# Substitutions in a nanobody designed against peanut conglutin

The target was conglutin from Arachis hypogaea: MRRERGRQGDSSSCERQVDRVNLKPCEQHIMQRIMGEQEQYDSYDIRSTRSSDQQQRCCDELNEMENTQRCMCEALQQIMENQCDRLQDRQMVQQFKRELMNLPQQCNFRAPQRCDLDVSGGRC

The starting nanobody (VHH), numbered sequentially rather than by an antibody scheme, was: EVQLVESGGGLVQPGRSLTLSCAASGFTISSRIMGWYRQAPGKQRELVAAILGDYAIYADSVKGRFTISRDNAKNSIYLQMNSLRPEDTALYYCAARALGGRETYWGQGTQVTVSS

The predicted pose of the binder on its target:
């Protein structure tokens, strides 16, 4: 309660940096990877679903932060929070977390050490 | 026994609409990536649309015209196809995939033919 009202402007600036970027391309990219990750698909339209475009847009948004490497864990936590209530299945939650932890390397960042993605009170 | 049964295909004129249905049995669709694929004669099978939770993705060729949906209570997914074109003519398949698994279950397909 009190922490929620006091967050504006009082963090180490990672909360502000994350709030200023558009994380939706990252959310879409991860969902597209989960849904379109198929080595057995014989369809050219998998490539035309624009999944590669969303990865680049995600990486570009993350790079808009002043200190992306330092704030990466908070960015990943916010992405998880944004999707937590929309994931209706525990297997989907775990798959999303796995793909989310792969995201930094896809954008040429180092994976954050000990980043806890159990958000929303551990419901996710 | 896992089954996917498509229905709703047929012959329609260009510009018309058609709704495909896929009823699943032997598993609960809420824990699966559900999708529609199509294959025209002489062509490779292609993804049309897929849905997981609240997220849907579409092939560029159908975006804005087709809508995938699911009804967990009926254990079914649907494909609303609007503004149909002759190039939408294909055998449409329902598919289901477990998260983290490599198994894909396919239906028998339902034919959609768009012709004057």
């Amino acid at each position: 309660m009190r922490r929620e009202r006091g967050r504006q402007g009082d963090s180490s600036s990672c909360e502000r940096q994350v709030d200023r970027v558009n994380l939706k391309p990252c959310e879409q990219h991860i969902m597209q990877r989960i849904m379109g990750e198929q080595e057995q698909y014989d369809s050219y339209d998998i490539r035309s679903t624009r999944s590669s475009d969303q990865q680049q847009r995600c990486c570009d948004e993350l790079n808009e932060m002043e200190n992306t490497q330092r704030c990466m864990c908070e960015a990943l936590q916010q992405i998880m929070e944004n999707q937590c209530d929309r994931l209706q299945d525990r297997q989907m939650v775990q798959q999303f977390k796995r793909e989310l932890m792969n995201l930094p390397q896809q954008c040429n960042f180092r994976a954050p050490q000990r980043c806890d993605l159990d958000v929303s009170g551990g419901r996710c | 026994e896992v089954q996917l049964v498509e229905s709703g295909g047929g012959l329609v004129q260009p510009g018309r609409s058609l709704t495909l249905s896929c009823a699943a049995s032997g598993f609960t669709i809420s824990s699966r990536i559900m999708g529609w694929y199509r294959q025209a004669p002489g062509k490779q099978r292609e993804l049309v649309a897929a849905i997981l939770g609240d997220y849907a993705i579409y092939a560029d060729s159908v975006k804005g015209r087709f809508t995938i949906s699911r009804d967990n209570a009926k254990n079914s997914i649907y494909l609303q196809m609007n503004s149909l074109r002759p190039e939408d003519t294909a055998l449409y398949y329902c598919a289901a995939r477990a998260l983290g698994g490599r198994e894909t279950y396919w239906g028998q397909g339902t034919q959609v033919t768009v012709s004057s």

All structures and effects on binding were computed, and none was tested experimentally.

## Step 1: Ser30→Arg

The first substitution replaced Ser30 in CDR1, whose contacts were unknown because the starting nanobody could not be placed reliably on the target. With arginine engineered in, the binder was predicted to be an essentially unchanged partner. Its placement remained uncertain, leaving no contacts to interpret, and the starting sequence stayed as the working design.

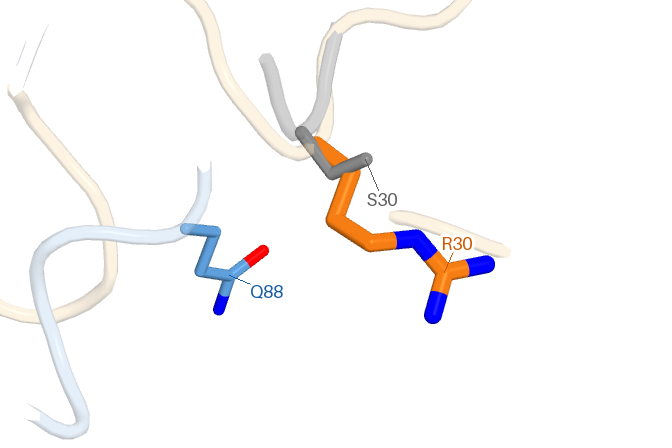
Ser30→Arg near target Gln88, with the old binder laid onto the new pose, the old side chain in gray, the new one in orange and the target in blue. Throughout, dashed lines are the polar contacts of just the one model drawn; some don't hold up in repeat predictions, and the text doesn't count them.

## Step 2: Asp54→Leu

Asp54 in CDR2, likewise without assignable contacts, became leucine. The substitution seemed to help predicted binding slightly and entered the working design. The complex now had a credible pose, with Leu54 resting against target Arg86. An uncharged side chain may have suited the aliphatic stretch of that arginine.

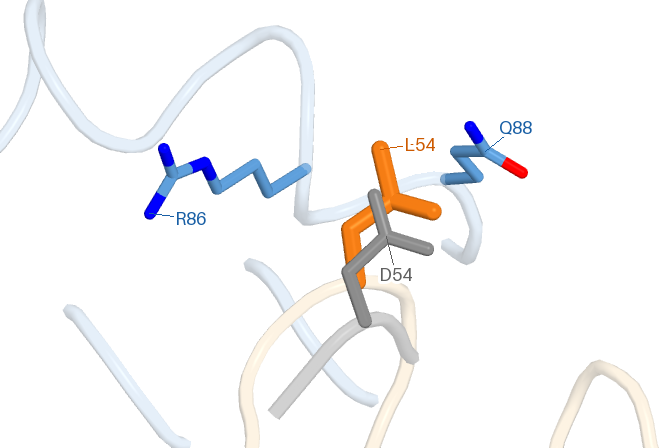
Asp54→Leu with target Arg86 and Gln88.

## Step 3: Tyr58→Gly

Tyr58 in CDR2, which had no consistent contact with the target, was reduced to glycine. Introduced into this binder, the change was computed to be neutral and was not kept. Gly58 grazed target Arg50, and a shifted pose brought the binder's framework against target Asp42, Ser43 and Tyr44. The ring apparently contributed little, although these new contacts could have masked a loss.

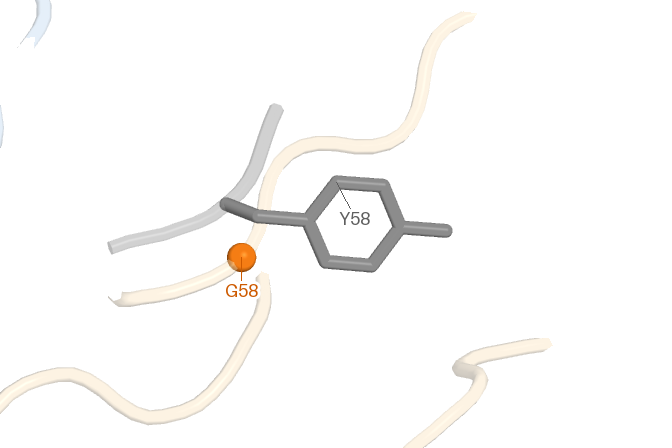
Tyr58→Gly, with no target residue near enough to be drawn.

## Step 4: Leu99→Val

Leu99 in CDR3, which lay against target Gln91 and Met92, was shortened to valine. The prediction flagged little change in affinity, so leucine stayed. Val99 met target Gln95 instead, and the binder moved, gaining contacts that included a salt bridge from its Asp60 to target Arg50. A smaller aliphatic residue appeared to be tolerated through an exchange of contacts.

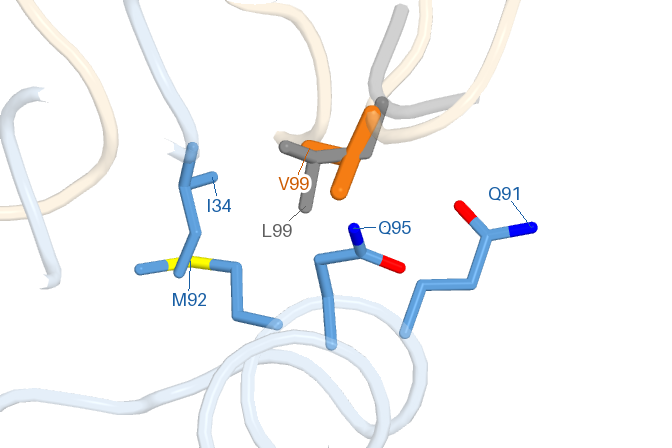
Leu99→Val with target Ile34, Gln91, Met92 and Gln95.

## Step 5: Leu99→Tyr

The same leucine, beside target Gln91 and Met92, was next replaced with tyrosine. Against the target, this variant was predicted to perform worse than the working design and was dropped. It had no dependable pose. The rigid aromatic ring may have been too bulky for a site that accepted leucine and valine.

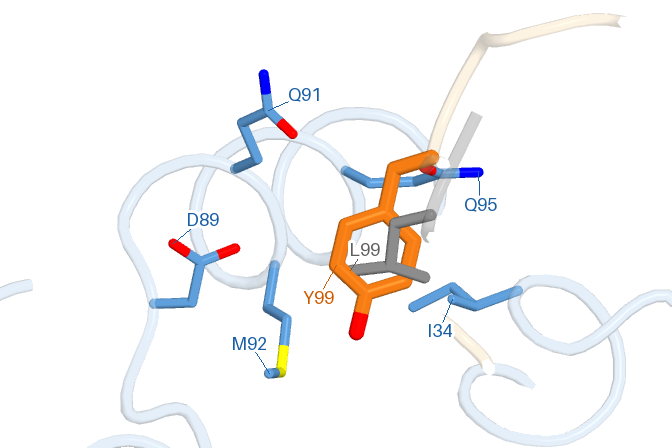
Leu99→Tyr with target Ile34, Asp89, Gln91, Met92 and Gln95.

## Step 6: Thr104→Asn

Thr104 in CDR3, which only brushed target Asp42, became asparagine. With this substitution, the binder was expected to be a tighter partner, and it became the working design. Asn104 itself held no persistent contact. However, the pose shifted so that binder Leu54 formed a backbone hydrogen bond with target Arg86, and binder Tyr55 settled against target Leu87 and Met92. The benefit was probably indirect, through better seating of CDR2.

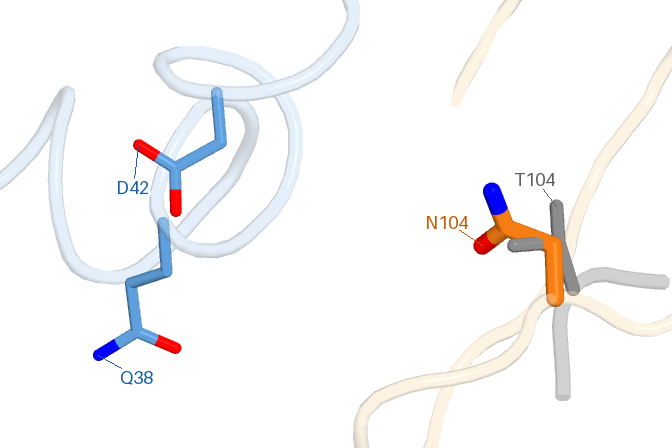
Thr104→Asn with target Gln38 and Asp42.

## Step 7: Arg97→Gln

Arg97 in CDR3, which hydrogen-bonded to the backbone of target Ile34 and Met35, was changed to glutamine. This appeared to hurt modeled binding severely, and arginine was retained. The variant could not be positioned with confidence. Arginine can donate hydrogen bonds to carbonyls exposed at the end of a helix, and the shorter, neutral glutamine probably could not reproduce that arrangement.

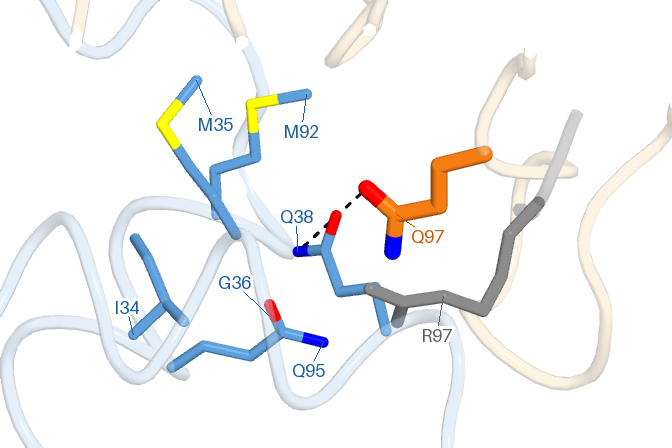
Arg97→Gln with target Ile34, Met35, Gly36, Gln38, Met92 and Gln95.

## Step 8: Ile33→Leu

Ile33 in CDR1, which packed against target Met35, was exchanged for its isomer leucine. In this binder, the substitution was a large setback for predicted binding and was discarded. No reliable pose remained. Because size and hydrophobicity were preserved, the result suggested that the fit beside target Met35 depended on the β-branched shape of isoleucine.

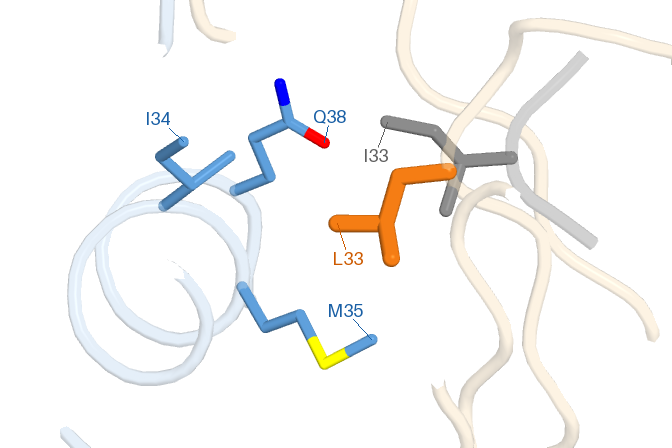
Ile33→Leu with target Ile34, Met35 and Gln38.

## Step 9: Arg102→Gln

Arg102 in CDR3, which had no stable partner on the target, became glutamine. The change was flagged as making little difference to computed affinity and was not adopted. Gln102 also remained unengaged, while the binder's framework shifted to meet target Tyr41 and Asp42. The positive charge at this position seemed dispensable.

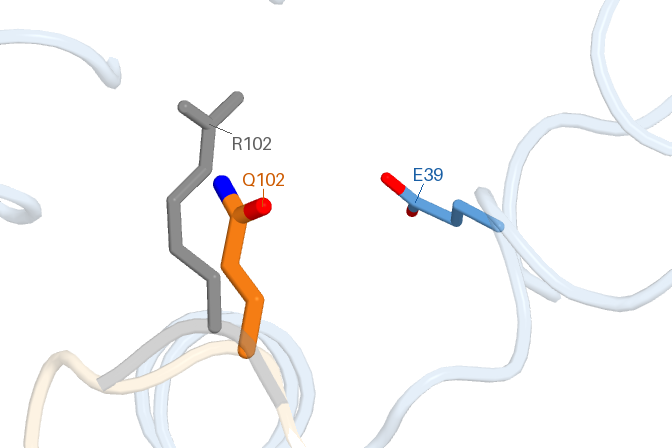
Arg102→Gln with target Glu39.

## Step 10: Leu52→Met and Gly100→Leu

Leu52 in CDR2, which sat against target Met35 and Met92, became methionine, while Gly100 in CDR3, in marginal contact with target Gln95, became leucine. The double variant was predicted to perform far worse than the working design and was set aside. Its position on the target was unresolved. Methionine may have disturbed the hydrophobic packing, or leucine may have crowded or stiffened CDR3, but the effects could not be separated.

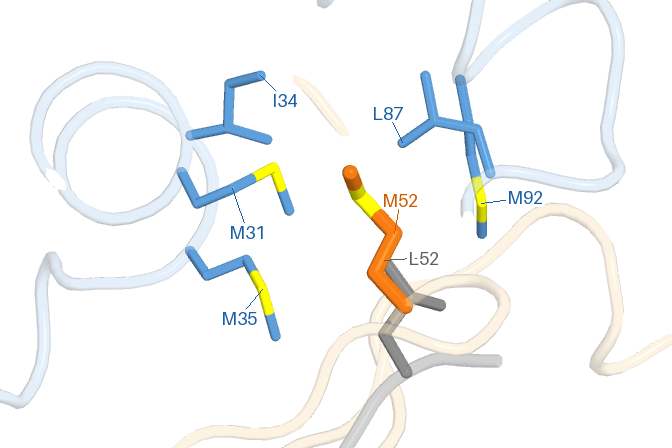
Leu52→Met with target Met31, Ile34, Met35, Leu87 and Met92.

## Step 11: Ile57→Leu and Leu99→Ile

Ile57 in CDR2, which contacted target Gln32 and Met35, became leucine, while binder Leu99, then touching target Gln91, Met92 and Gln95, became isoleucine. With both engineered in, the binder was predicted to be a far tighter partner, and the pair was carried forward.

Leu57 kept the same neighbors, whereas Ile99 retained target Gln91 and Gln95 but left Met92. In the shifted pose, binder Ile33 reached target Ile34, and framework Leu47 gained packing and a backbone hydrogen bond with target Glu37. Altered branching may have let the surfaces fit more closely, although neither substitution could be credited alone.

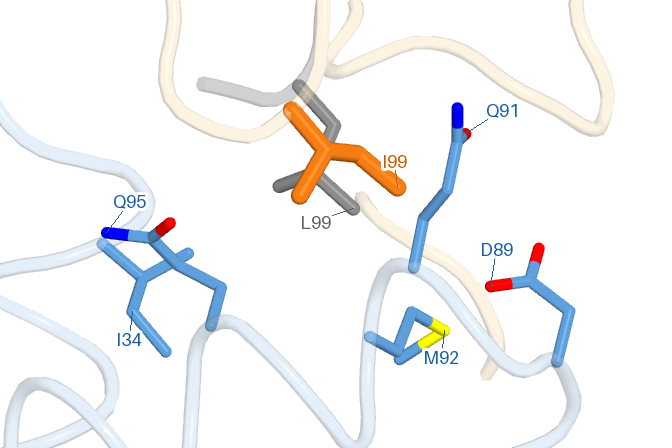
Leu99→Ile with target Ile34, Asp89, Gln91, Met92 and Gln95.

## Step 12: Tyr55→Phe

Tyr55 in CDR2 lay among target Met31, Met35, Gln83, Arg86, Leu87 and Met92, and hydrogen-bonded to Gln83. Replacing it with phenylalanine seemed neutral for predicted binding, so tyrosine stayed. Phe55 lost target Gln83 but kept the other neighbors. Binder Leu54 stopped packing against target Arg86, while contacts appeared with target Glu37, Gln38 and Arg47. The hydroxyl apparently added little.

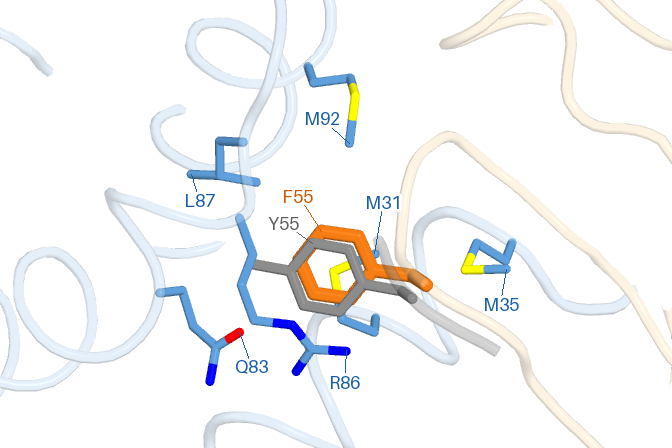
Tyr55→Phe with target Met31, Met35, Gln83, Arg86, Leu87 and Met92.

## Step 13: Tyr55→Ile

Binder Tyr55, in the same methionine-rich pocket, was then replaced with isoleucine. Introduced here, the substitution was a slight setback for modeled binding and was not kept. Ile55 reached neither Gln83 nor Leu87 of the target, and binder Leu54 lost both its packing and its backbone hydrogen bond with target Arg86. An aromatic ring probably filled the pocket and supported the neighboring backbone somewhat better.

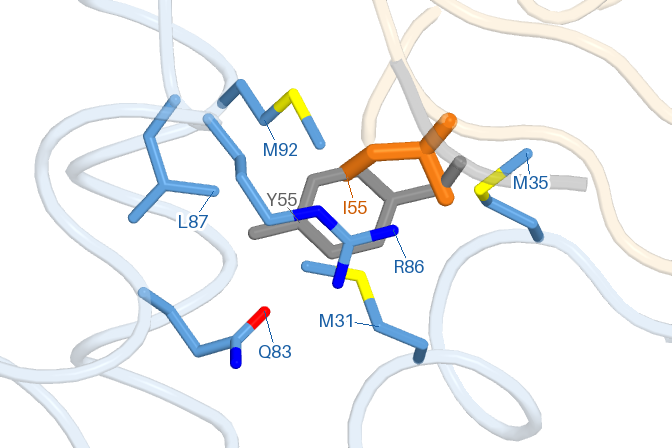
Tyr55→Ile with target Met31, Met35, Gln83, Arg86, Leu87 and Met92.

## Step 14: Gly101→Ala

Gly101 in CDR3, which lightly touched target Gln38, became alanine. The prediction flagged a loss of affinity, and glycine was retained. Ala101 only skimmed target Glu37, and binder Leu47 lost its hold on target Gly36 and Glu37. New contacts with target Gln38 and Arg50 evidently did not compensate. The added methyl group may have disfavored a loop shape that let the framework approach.

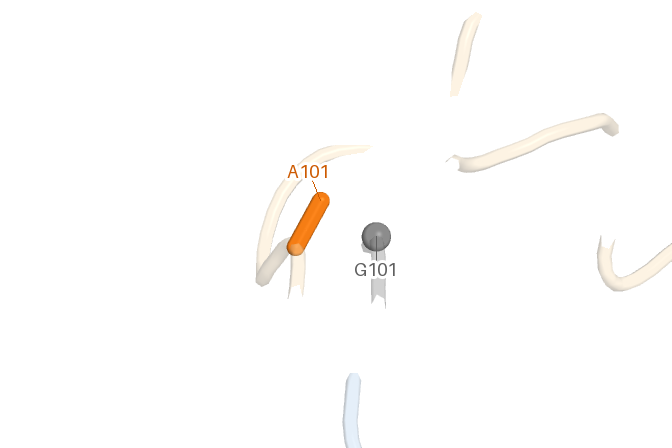
Gly101→Ala, with no target residue close enough to be shown.

## Step 15: Ala56→Thr

Ala56 in CDR2, at the fringe of target Met35, was enlarged to threonine. The variant was computed to perform on par with the working design and was not adopted. Thr56 remained just as peripheral. Hydrogen bonds formed elsewhere with target Gln40 and Tyr41, while binder Leu54 lost its packing against target Arg86. The position seemed to have spare room but little to engage.

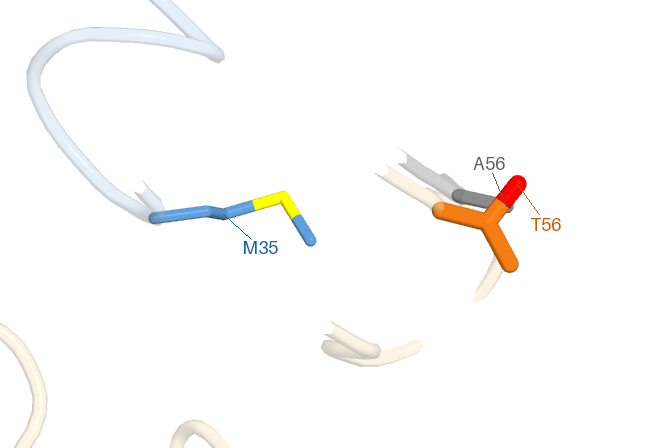
Ala56→Thr with target Met35.

## Step 16: Leu54→Asp

Binder Leu54, which packed against target Arg86 and Gln88 and made a backbone hydrogen bond with Arg86, was returned to aspartate. With this reversion, the binder was predicted to be a far looser partner, so leucine stayed. Asp54 formed a salt bridge with target Arg86, but the earlier contacts at this position disappeared. Despite some gains elsewhere, binder Ile33, Leu47 and Ala50 lost their packing against target Ile34, Gly36 and Met35, respectively.

The salt bridge probably could not repay the cost of desolvating a carboxylate and disturbing that packing. The effect was much larger than in step 2, suggesting that it depended on the intervening substitutions.

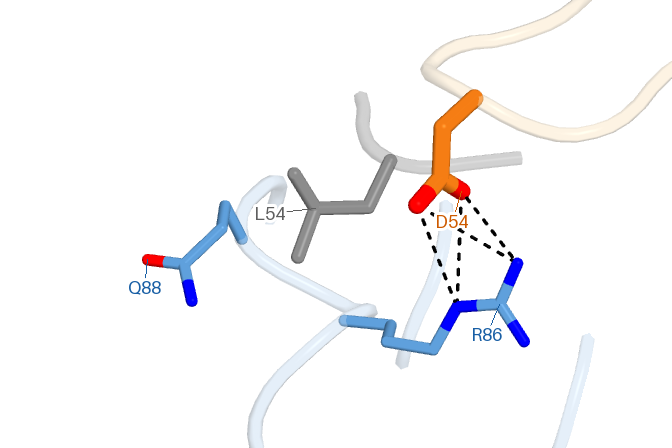
Leu54→Asp with target Arg86 and Gln88.

## The final design

The best design was the one from step 11: EVQLVESGGGLVQPGRSLTLSCAASGFTISSRIMGWYRQAPGKQRELVAAILGLYALYADSVKGRFTISRDNAKNSIYLQMNSLRPEDTALYYCAARAIGGRENYWGQGTQVTVSS

It carried Asp54→Leu, Ile57→Leu, Leu99→Ile and Thr104→Asn. It was predicted to bind far better than the starting nanobody, and its interface was modeled with confidence.

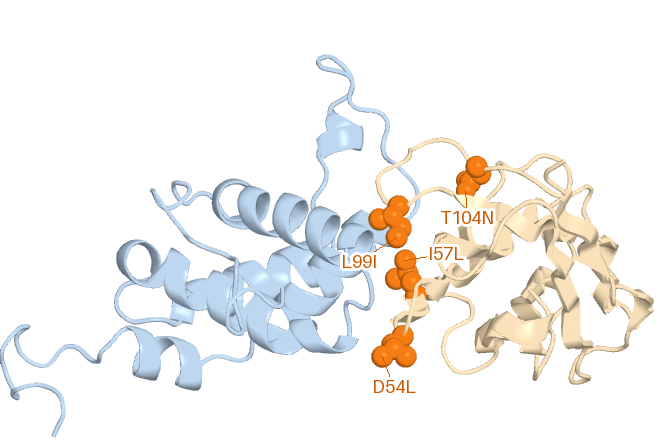
The whole final complex, with the target in pale blue, the binder in pale orange and the side chains that differ from the start as orange spheres.

## What the predictions favored

The predictions favored close hydrophobic packing around target Met35, supplied by binder Ile33, Ala50, Leu52, Tyr55 and Leu57. Beside this patch, binder Arg97 hydrogen-bonded to the backbone of target Ile34, Met35 and Gly36, and framework Leu47 held target Gly36 and Glu37.

The preferred binder residues were isoleucine at 33, leucine over aspartate at 54, arginine at 97, an aliphatic residue at 99, glycine at 101 and, by a small margin, an aromatic ring at 55. Leu57 and Ile99 were supported only as a pair, and Asn104 appeared to act indirectly. The substitutions tried at 30, 56, 58 and 102 made little difference.

The predictions argued against leucine at 33, glutamine at 97, tyrosine at 99, alanine at 101, and Met52 combined with Leu100. They also disfavored an aspartate at binder position 54, even when it formed a salt bridge with target Arg86.